Designing a minibinder against Vps25

We begin with a 74-residue helical minibinder that rests two helices and their connecting loop on our target, vacuolar protein-sorting-associated protein 25 (Vps25) from Lygus hesperus. Every structure and binding outcome here is computed rather than measured.

The target sequence: MEEHTIFTQFPPFYTLQQHPATREKQLSLWKSVVLSYCSERHVTKILLETAPEMDLFYNSQIQRGLARQDISAVLEYIQSQGYGLYSTEDKSVFVITPLQITQIADDIYTWASNFGLLNNVSTLAEICMGEETCRETFHALPEMIIESALRCLESSHRVALFPGTTLHELGVKFLA

The starting binder: MLSEKELRKLIKETVKEYFKGNEEYSEYGDELVNEIFDAMSWAIDDPEDYSIKEYKKWAKLFIKFLLKAIEKKR

Predicted starting complex, target first:
């Protein structure tokens, strides 16, 4: 987890590369730095308006930081790797998760199968915060991350989703 | 501004200085030089112009980090 934080002491780390291969490598290292930071500090949301001022993206000891444009590139890379989503259409808020969304989806389905919930209806709230999930990896994750994982299961025909009044009340039927 | 050849030479000299000309350089040296170069090559495209002293500082930092990682595996 700490092995990539040394790059934050190296000023060129804050200048995103233009060549595709070196850019991909640099973005992958930024992903590791961001995920480690958020996990250690229990950060689940990054606000684009204030992100350039976060000590994650600005190192005051060397007076270097990522501009907003480059922070967006890092976050879009993280999203492409399945570790986060923008929560708004204007991309003002990014929701980040320590686990890949497809892994979260598999964990939810495995839990439902193990607890005999196939062909039964649950709610997103019960999956996220219910007492029966308190020991699961997905417990207490942001609800939009849980929704995204459920959408993965829906696309592979492992659940059926039923709109509720709110996201909290989204109905989930696990299919055999 | 350093070329790729000048940067690699600087890194190689810094690694040799760290081991004080020790013949054990060949055991770790080429691997360390390559890994440090991969990390530091981003500076070539950076708009900021860095001094030789700054490049040496970062090479030493990366040497310490990489040696810790190697020793941890043992």
């Amino acid at each position: 987890m700490e092995e990539h934080t040394i790059f934050t002491q190296f000023p060129p780390f804050y200048t995103l590369q233009q060549h595709p291969a070196t850019r991909e490598k640099q973005l992958s290292l930024w992903k590791s730095v961001v995920l480690s930071y958020c996990s250690e500090r229990h950060v689940t949301k990054i606000l684009l308006e204030t992100a350039p001022e976060m000590d994650l993206f600005y190192n005051s000891q060397i007076q270097r930081g990522l501009a907003r444009q480059d922070i967006s590139a890092v976050l879009e890379y993280i999203q492409s790797q399945g570790y986060g989503l923008y929560s708004t259409e204007d991309k003002s808020v990014f929701v980040i998760t320590p686990l890949q969304i497809t892994q979260i989806a598999d964990d939810i389905y495995t839990w439902a199968s193990n607890f005999g919930l196939l062909n039964n209806v649950s709610t997103l709230a019960e999956i996220c915060m219910g007492e029966e999930t308190c020991r699961e990896t997905f417990h207490a994750l942001p609800e939009m991350i849980i929704e995204s994982a459920l959408r993965c299961l829906e696309s592979s025909h492992r659940v059926a989703l039923f709109p509720g009044t709110t996201l909290h009340e989204l109905g989930v039927k696990f299919l055999a | 501004m350093l070329s790729e050849k000048e940067l690699r030479k600087l890194i190689k000299e810094t690694v040799k200085e760290y081991f004080k000309g020790n013949e054990e350089y060949s055991e770790y040296g080429d691997e360390l030089v390559n890994e440090i170069f991969d990390a530091m090559s981003w500076a070539i495209d950076d708009p900021e112009d860095y001094s030789i002293k700054e490049y040496k500082k970062w090479a030493k930092l990366f040497i310490k980090f990489l040696l810790k990682a190697i020793e941890k595996k043992r």

The binder's second helix sets W42 among target F7, F10, F13, Q17, Q26 and L29. Its loop meets target P11, P12, T15 and R64, and its third helix covers the target from E3 to P11. Each step alters the best design so far, which we call the parent sequence.

Step 1. We try D45W+D46N+E48R. Binder D46 touches target P12, hydrogen-bonds to T15 and pairs with R64, while binder D45 and E48 only graze the surface. Adding these changes should leave predicted binding about the same. Binder W45 now reaches target T22, and N46 trades its salt bridge for a backbone hydrogen bond with target Q17. Binder Y50 loses target P11 and R64, so gains and losses may cancel.

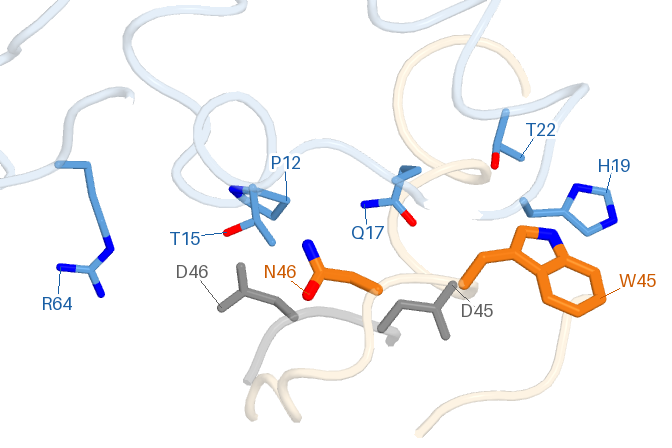
D46N+D45W beside target P12, T15, Q17, H19, T22 and R64, with old side chains gray, new ones orange and target residues blue. Each close-up shows one of several predicted models, with close polar atoms joined by dashes; the description keeps to bonds found in a majority of the models.

Step 2. Binder L61 and F65 both lean on target I6, and F65 also meets target E3. L61Y+F65R: a worse predicted binder. No reliable placement emerges. More polar side chains may suit that isoleucine poorly, though we cannot separate the two changes.

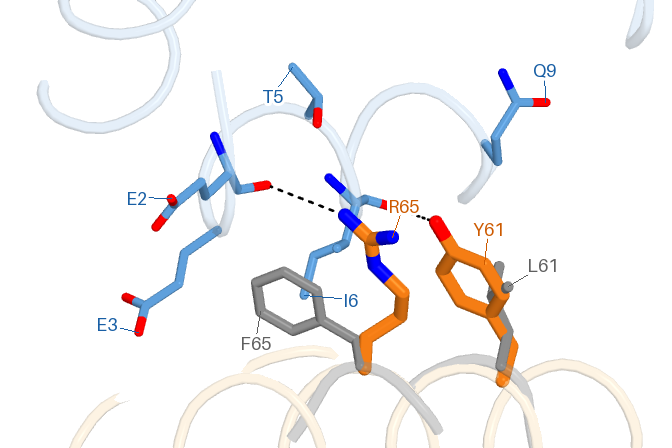
F65R+L61Y near target E2, E3, T5, I6 and Q9.

Step 3. L61M alone replaces the leucine lying against target I6. It is predicted to be favorable for binding and enters the parent sequence. Methionine keeps the same contact, so any explanation is tentative: its flexible, nonpolar chain may fit more comfortably.

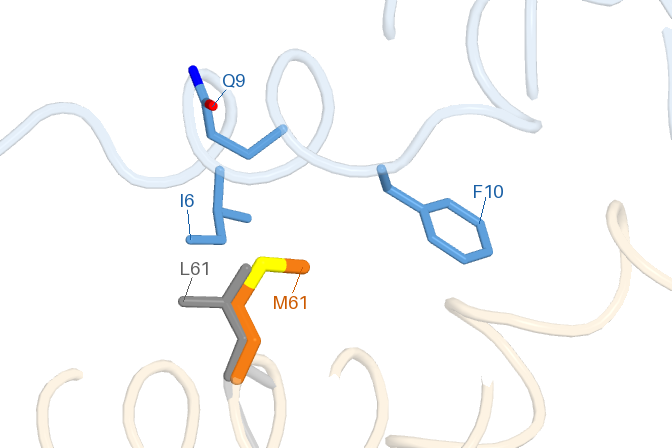
L61M with target I6, Q9 and F10.

Step 4. K72L replaces a third-helix lysine with no lasting target contact. It likely disfavors complex formation, as modelled. The variant has no dependable pose, and the contacts do not tell us why.

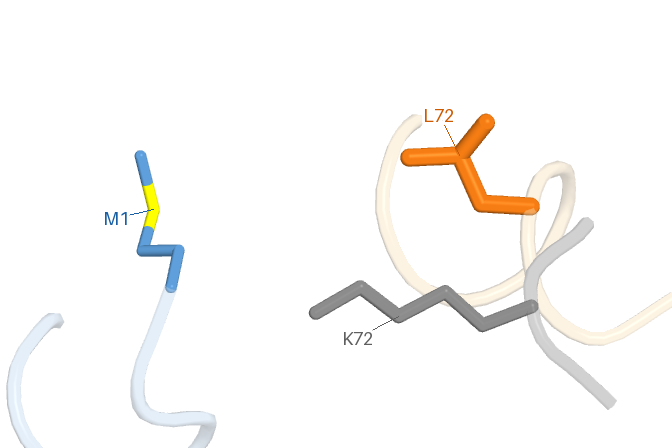
K72L, overlaid on the parent's pose, near target M1.

Step 5. W42N+D46E+M61S alters the tryptophan nestled around target F10 and F13, the aspartate bonded to target T15, and the methionine on target I6. Of the parent sequence and this variant, the better predicted binder is the parent, by far. The variant cannot be placed with confidence. Losing the broad tryptophan ring is a plausible cause, although the other changes may contribute.

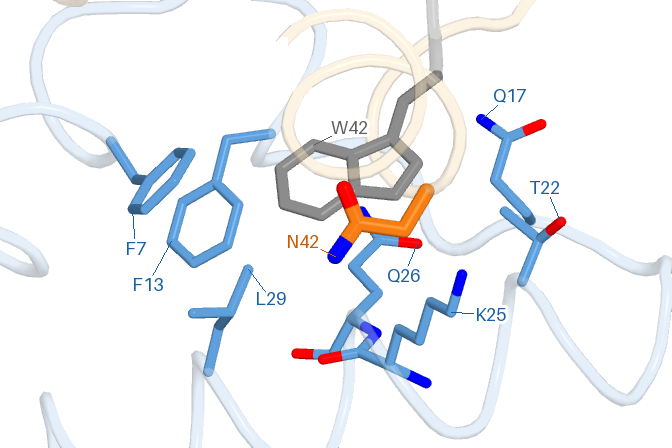
W42N among target F7, F13, Q17, T22, K25, Q26 and L29.

Step 6. Binder F62 spans target I6, F7 and F10. Following F62L, predicted binding is reduced. Leucine reaches only F7, while binder A39 loses target F7 and binder D46 loses target P12. This hydrophobic patch seems to need the reach of a full ring.

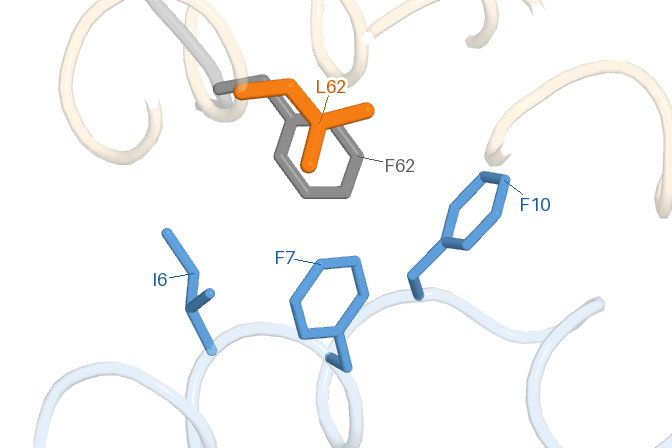
F62L against target I6, F7 and F10.

Step 7. K72P returns to the lysine without a steady partner. Adding it should make predicted binding weaker. Proline finds no partner either, and binder F62 slips off target I6. Proline can disturb a helix, but since leucine also fares worse, the lysine itself may be useful.

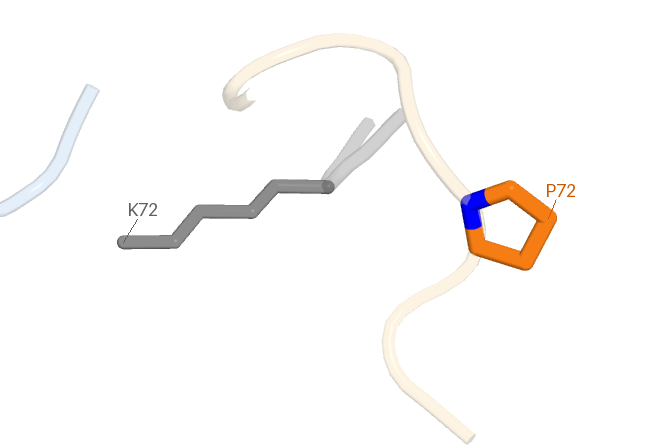
K72P, with the parent overlaid on the new pose and no target residue close enough to draw.

Step 8. Binder D38 brushes target K25, and binder F62 covers target I6, F7 and F10. D38E+F62Y: a worse binder in the prediction. Glutamate gains a salt bridge to K25 and tyrosine keeps the ring's contacts, but binder A39 loses target F7. Placing a hydroxyl in a greasy patch may cost more than the bridge returns.

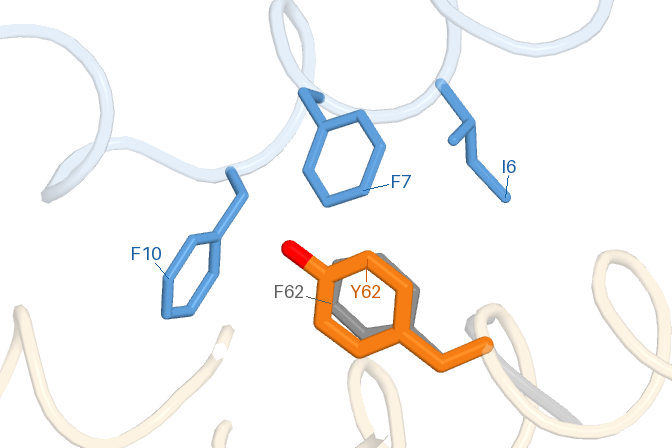
F62Y beside target I6, F7 and F10.

Step 9. W42R+W58F replaces the tryptophan reaching from target F7 to L29 and the one over target F10, P11 and P12. The pair is predicted to be strongly unfavorable for binding. No convincing arrangement appears. As in step 5, we suspect that a polar side chain cannot stand in for binder W42, but neither step isolates it.

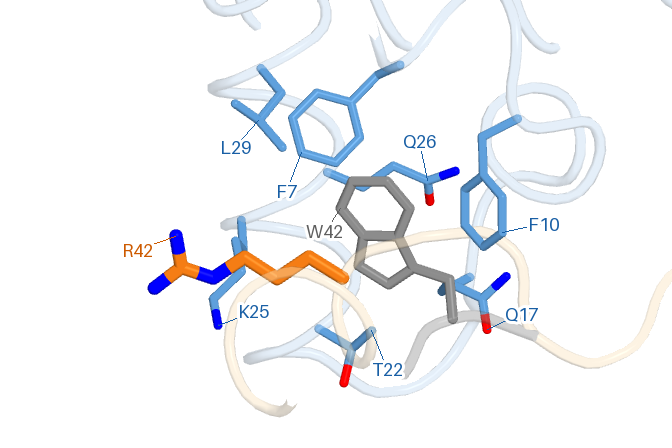
W42R, overlaid on the parent's pose, among target F7, F10, Q17, T22, K25, Q26 and L29.

Step 10. Next is Y50V+F65Y+K72G. The tyrosine lies on target P11 and P12 and hydrogen-bonds to R64, the phenylalanine meets target E3 and I6, and the lysine has no regular contact. As computed, this combination likely disfavors complex formation heavily. Its position on the target is uncertain. Uncovering the prolines, adding a hydroxyl and loosening the helix with glycine could each contribute.

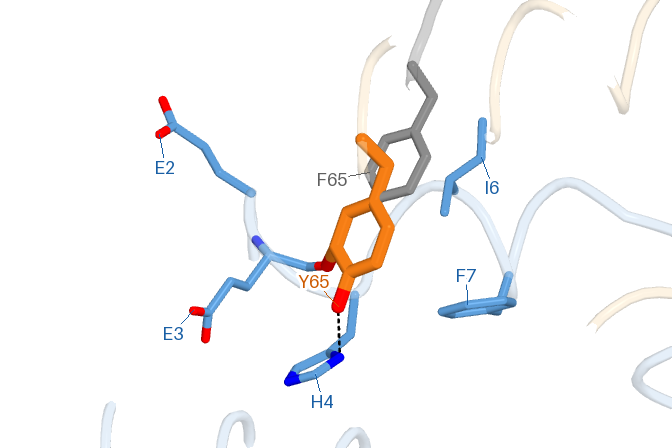
F65Y near target E2, E3, H4, I6 and F7.

Step 11. F62H changes only the ring on target I6, F7 and F10. Between variant and parent sequence, the parent is expected to bind far better. The variant finds no well-defined pose. Histidine is aromatic but smaller and more polar, which suggests that a ring alone is not enough.

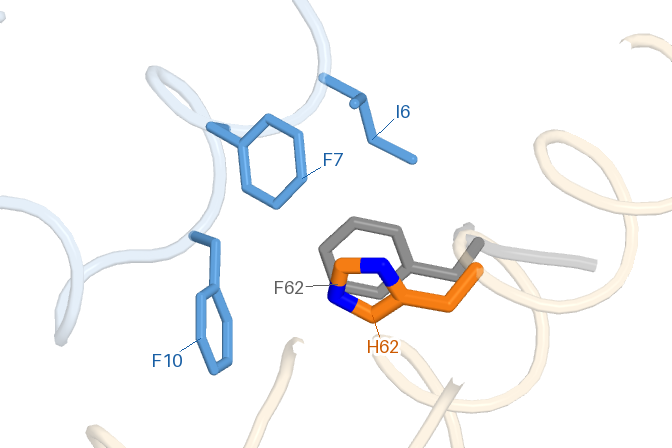
F62H with target I6, F7 and F10.

Step 12. Binder A39 touches target F7, while binder E48 has no steady partner. Following A39I+E48I, predicted binding is greatly enhanced, and both changes join the parent sequence. Binder I39 covers target F7 and F10, and I48 skims target R64. Target F7 also gains binder F65 while losing binder W42. The larger side chain at 39 probably fills spare hydrophobic space, though E48I may share the credit.

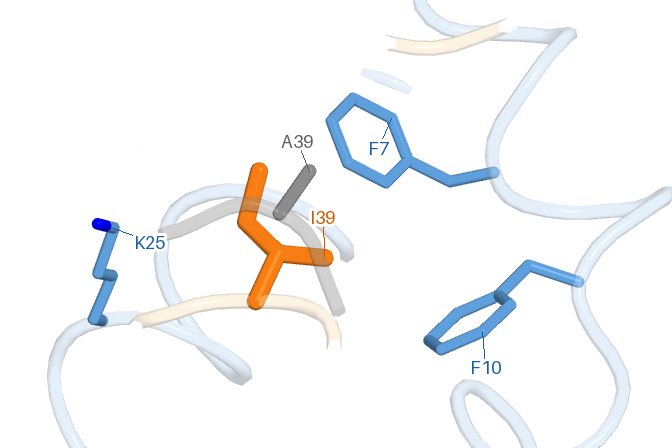
A39I beside target F7, F10 and K25.

Step 13. W58Q replaces the ring over target F10 and P11. Adding it should make modelled binding weaker. Glutamine keeps only F10, and binder Y50 loses both target P11 and its hydrogen bond to R64. The tryptophan may both cover the proline and brace that tyrosine.

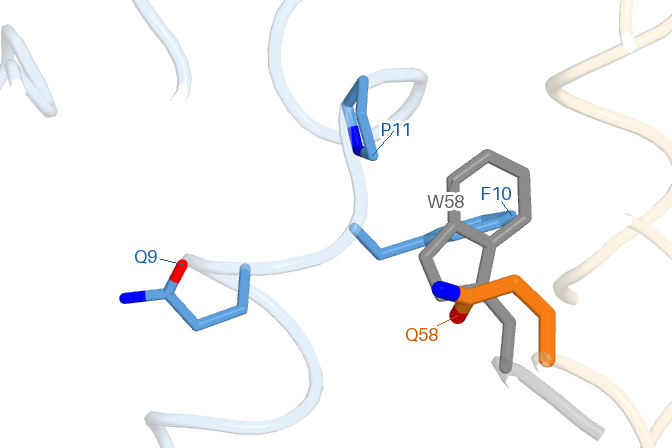
W58Q near target Q9, F10 and P11.

Step 14. Binder Y50 holds target P11, P12 and R64, binder F62 sits on the hydrophobic patch, and binder K68 grazes target E3. Y50A+F62Y+K68R: a much worse predicted binder. Alanine gives up the tyrosine's contacts, the other two positions keep theirs, and binder I48 settles against target P12. The missing loop ring probably matters, and F62Y is again a suspect.

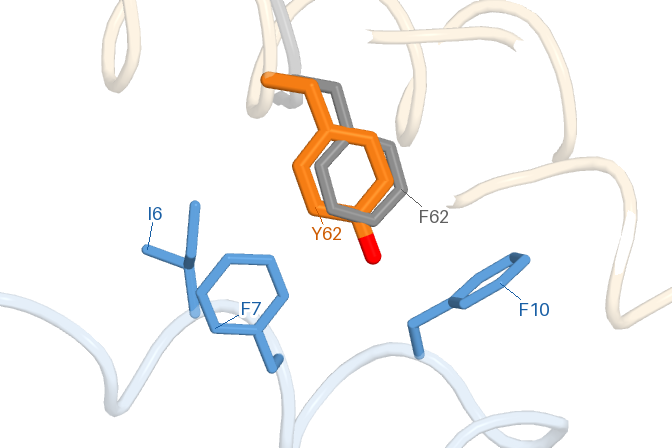
F62Y against target I6, F7 and F10.

Step 15. D38L replaces an aspartate that now forms a salt bridge with target K25. It is predicted to be roughly neutral for binding, so the parent sequence stays. Leucine rests against target T22 and K25, and this packing may make up for the lost charge pair.

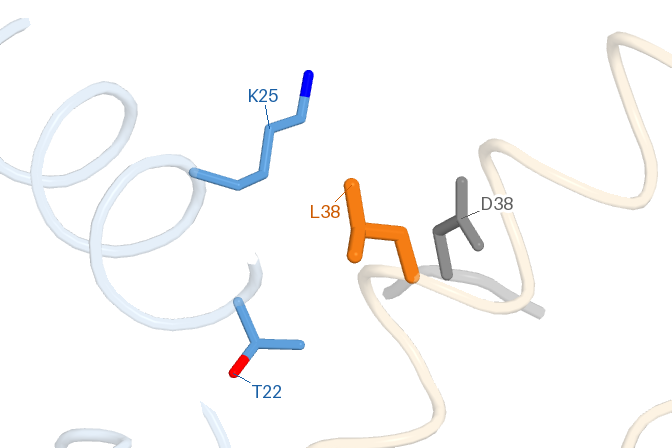
D38L with target T22 and K25.

Step 16. E35Q+Y50R changes a glutamate just within reach of target K25 and the tyrosine on target P11, P12 and R64. By prediction, it likely disfavors complex formation. Glutamine makes no lasting contact. Arginine still covers the prolines, but brings positive charge close to target R64, so repulsion plausibly replaces a hydrogen bond.

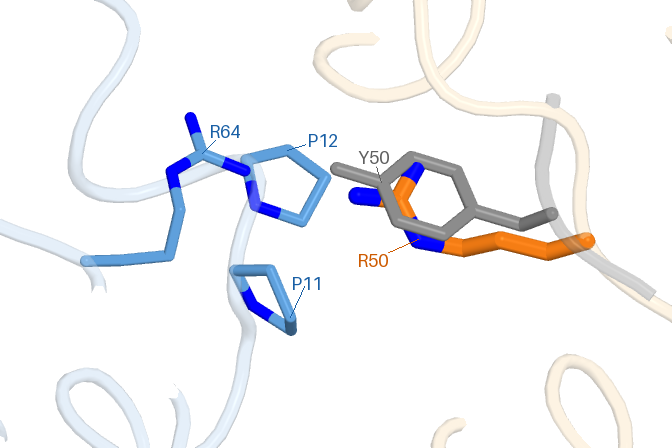
Y50R beside target P11, P12 and R64.

Step 17. In D45N+L66Y+A69Q, the original aspartate lightly touches target Q17, and the leucine and alanine have no steady contacts. Of the parent sequence and this variant, the better predicted binder is the variant, so we keep all three changes. Binder N45 hydrogen-bonds to target Q17, Q69 hydrogen-bonds to target E3, and Y66 brushes target F7. Binder I39 also reaches target K25. The new hydrogen bonds may explain the gain, though no change is tested alone.

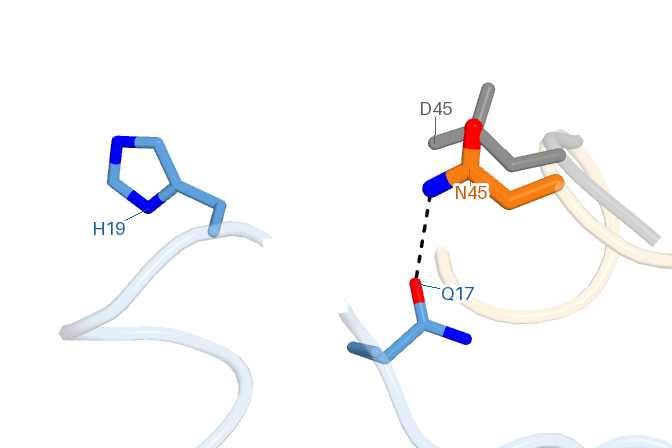
D45N near target Q17 and H19.

Our best design therefore carries A39I+D45N+E48I+L61M+L66Y+A69Q. It is predicted to bind far better than the starting design, with a confidently modelled interface.

Its sequence: MLSEKELRKLIKETVKEYFKGNEEYSEYGDELVNEIFDIMSWAINDPIDYSIKEYKKWAKMFIKFYLKQIEKKR

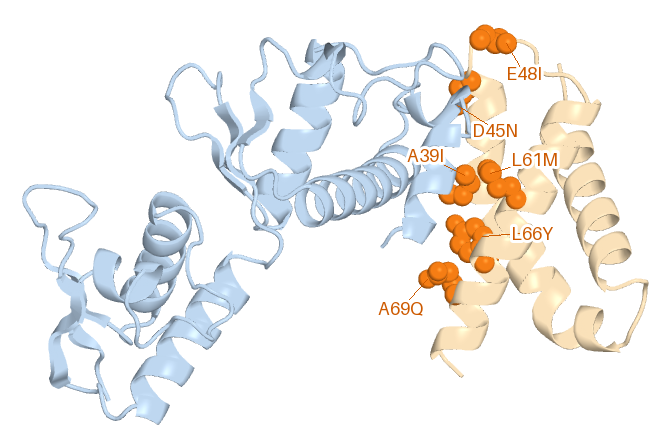
The whole final complex, with the target pale blue, the binder pale orange and side chains that differ from the start as orange spheres.

So what does this target want? The predictions favor nonpolar cover for target I6, F7, F10, P11 and P12. On the binder, that means tryptophans at 42 and 58, phenylalanines at 62 and 65, isoleucine at 39 and methionine at 61. Tyrosine at 50 both covers the target's prolines and bonds to its R64. The evidence is most direct at 58, 61 and 62, where changes are tested singly.

Around that core, the favored design offers polar partners: binder N45 for target Q17, D46 for target T15 and R64, Q69 and K72 for target E3, and E35 and D38 for target K25, although leucine serves about as well at 38. The predictions argue against shrinking the core rings or making them more polar, putting positive charge at binder position 50, and replacing binder K72 with leucine or proline.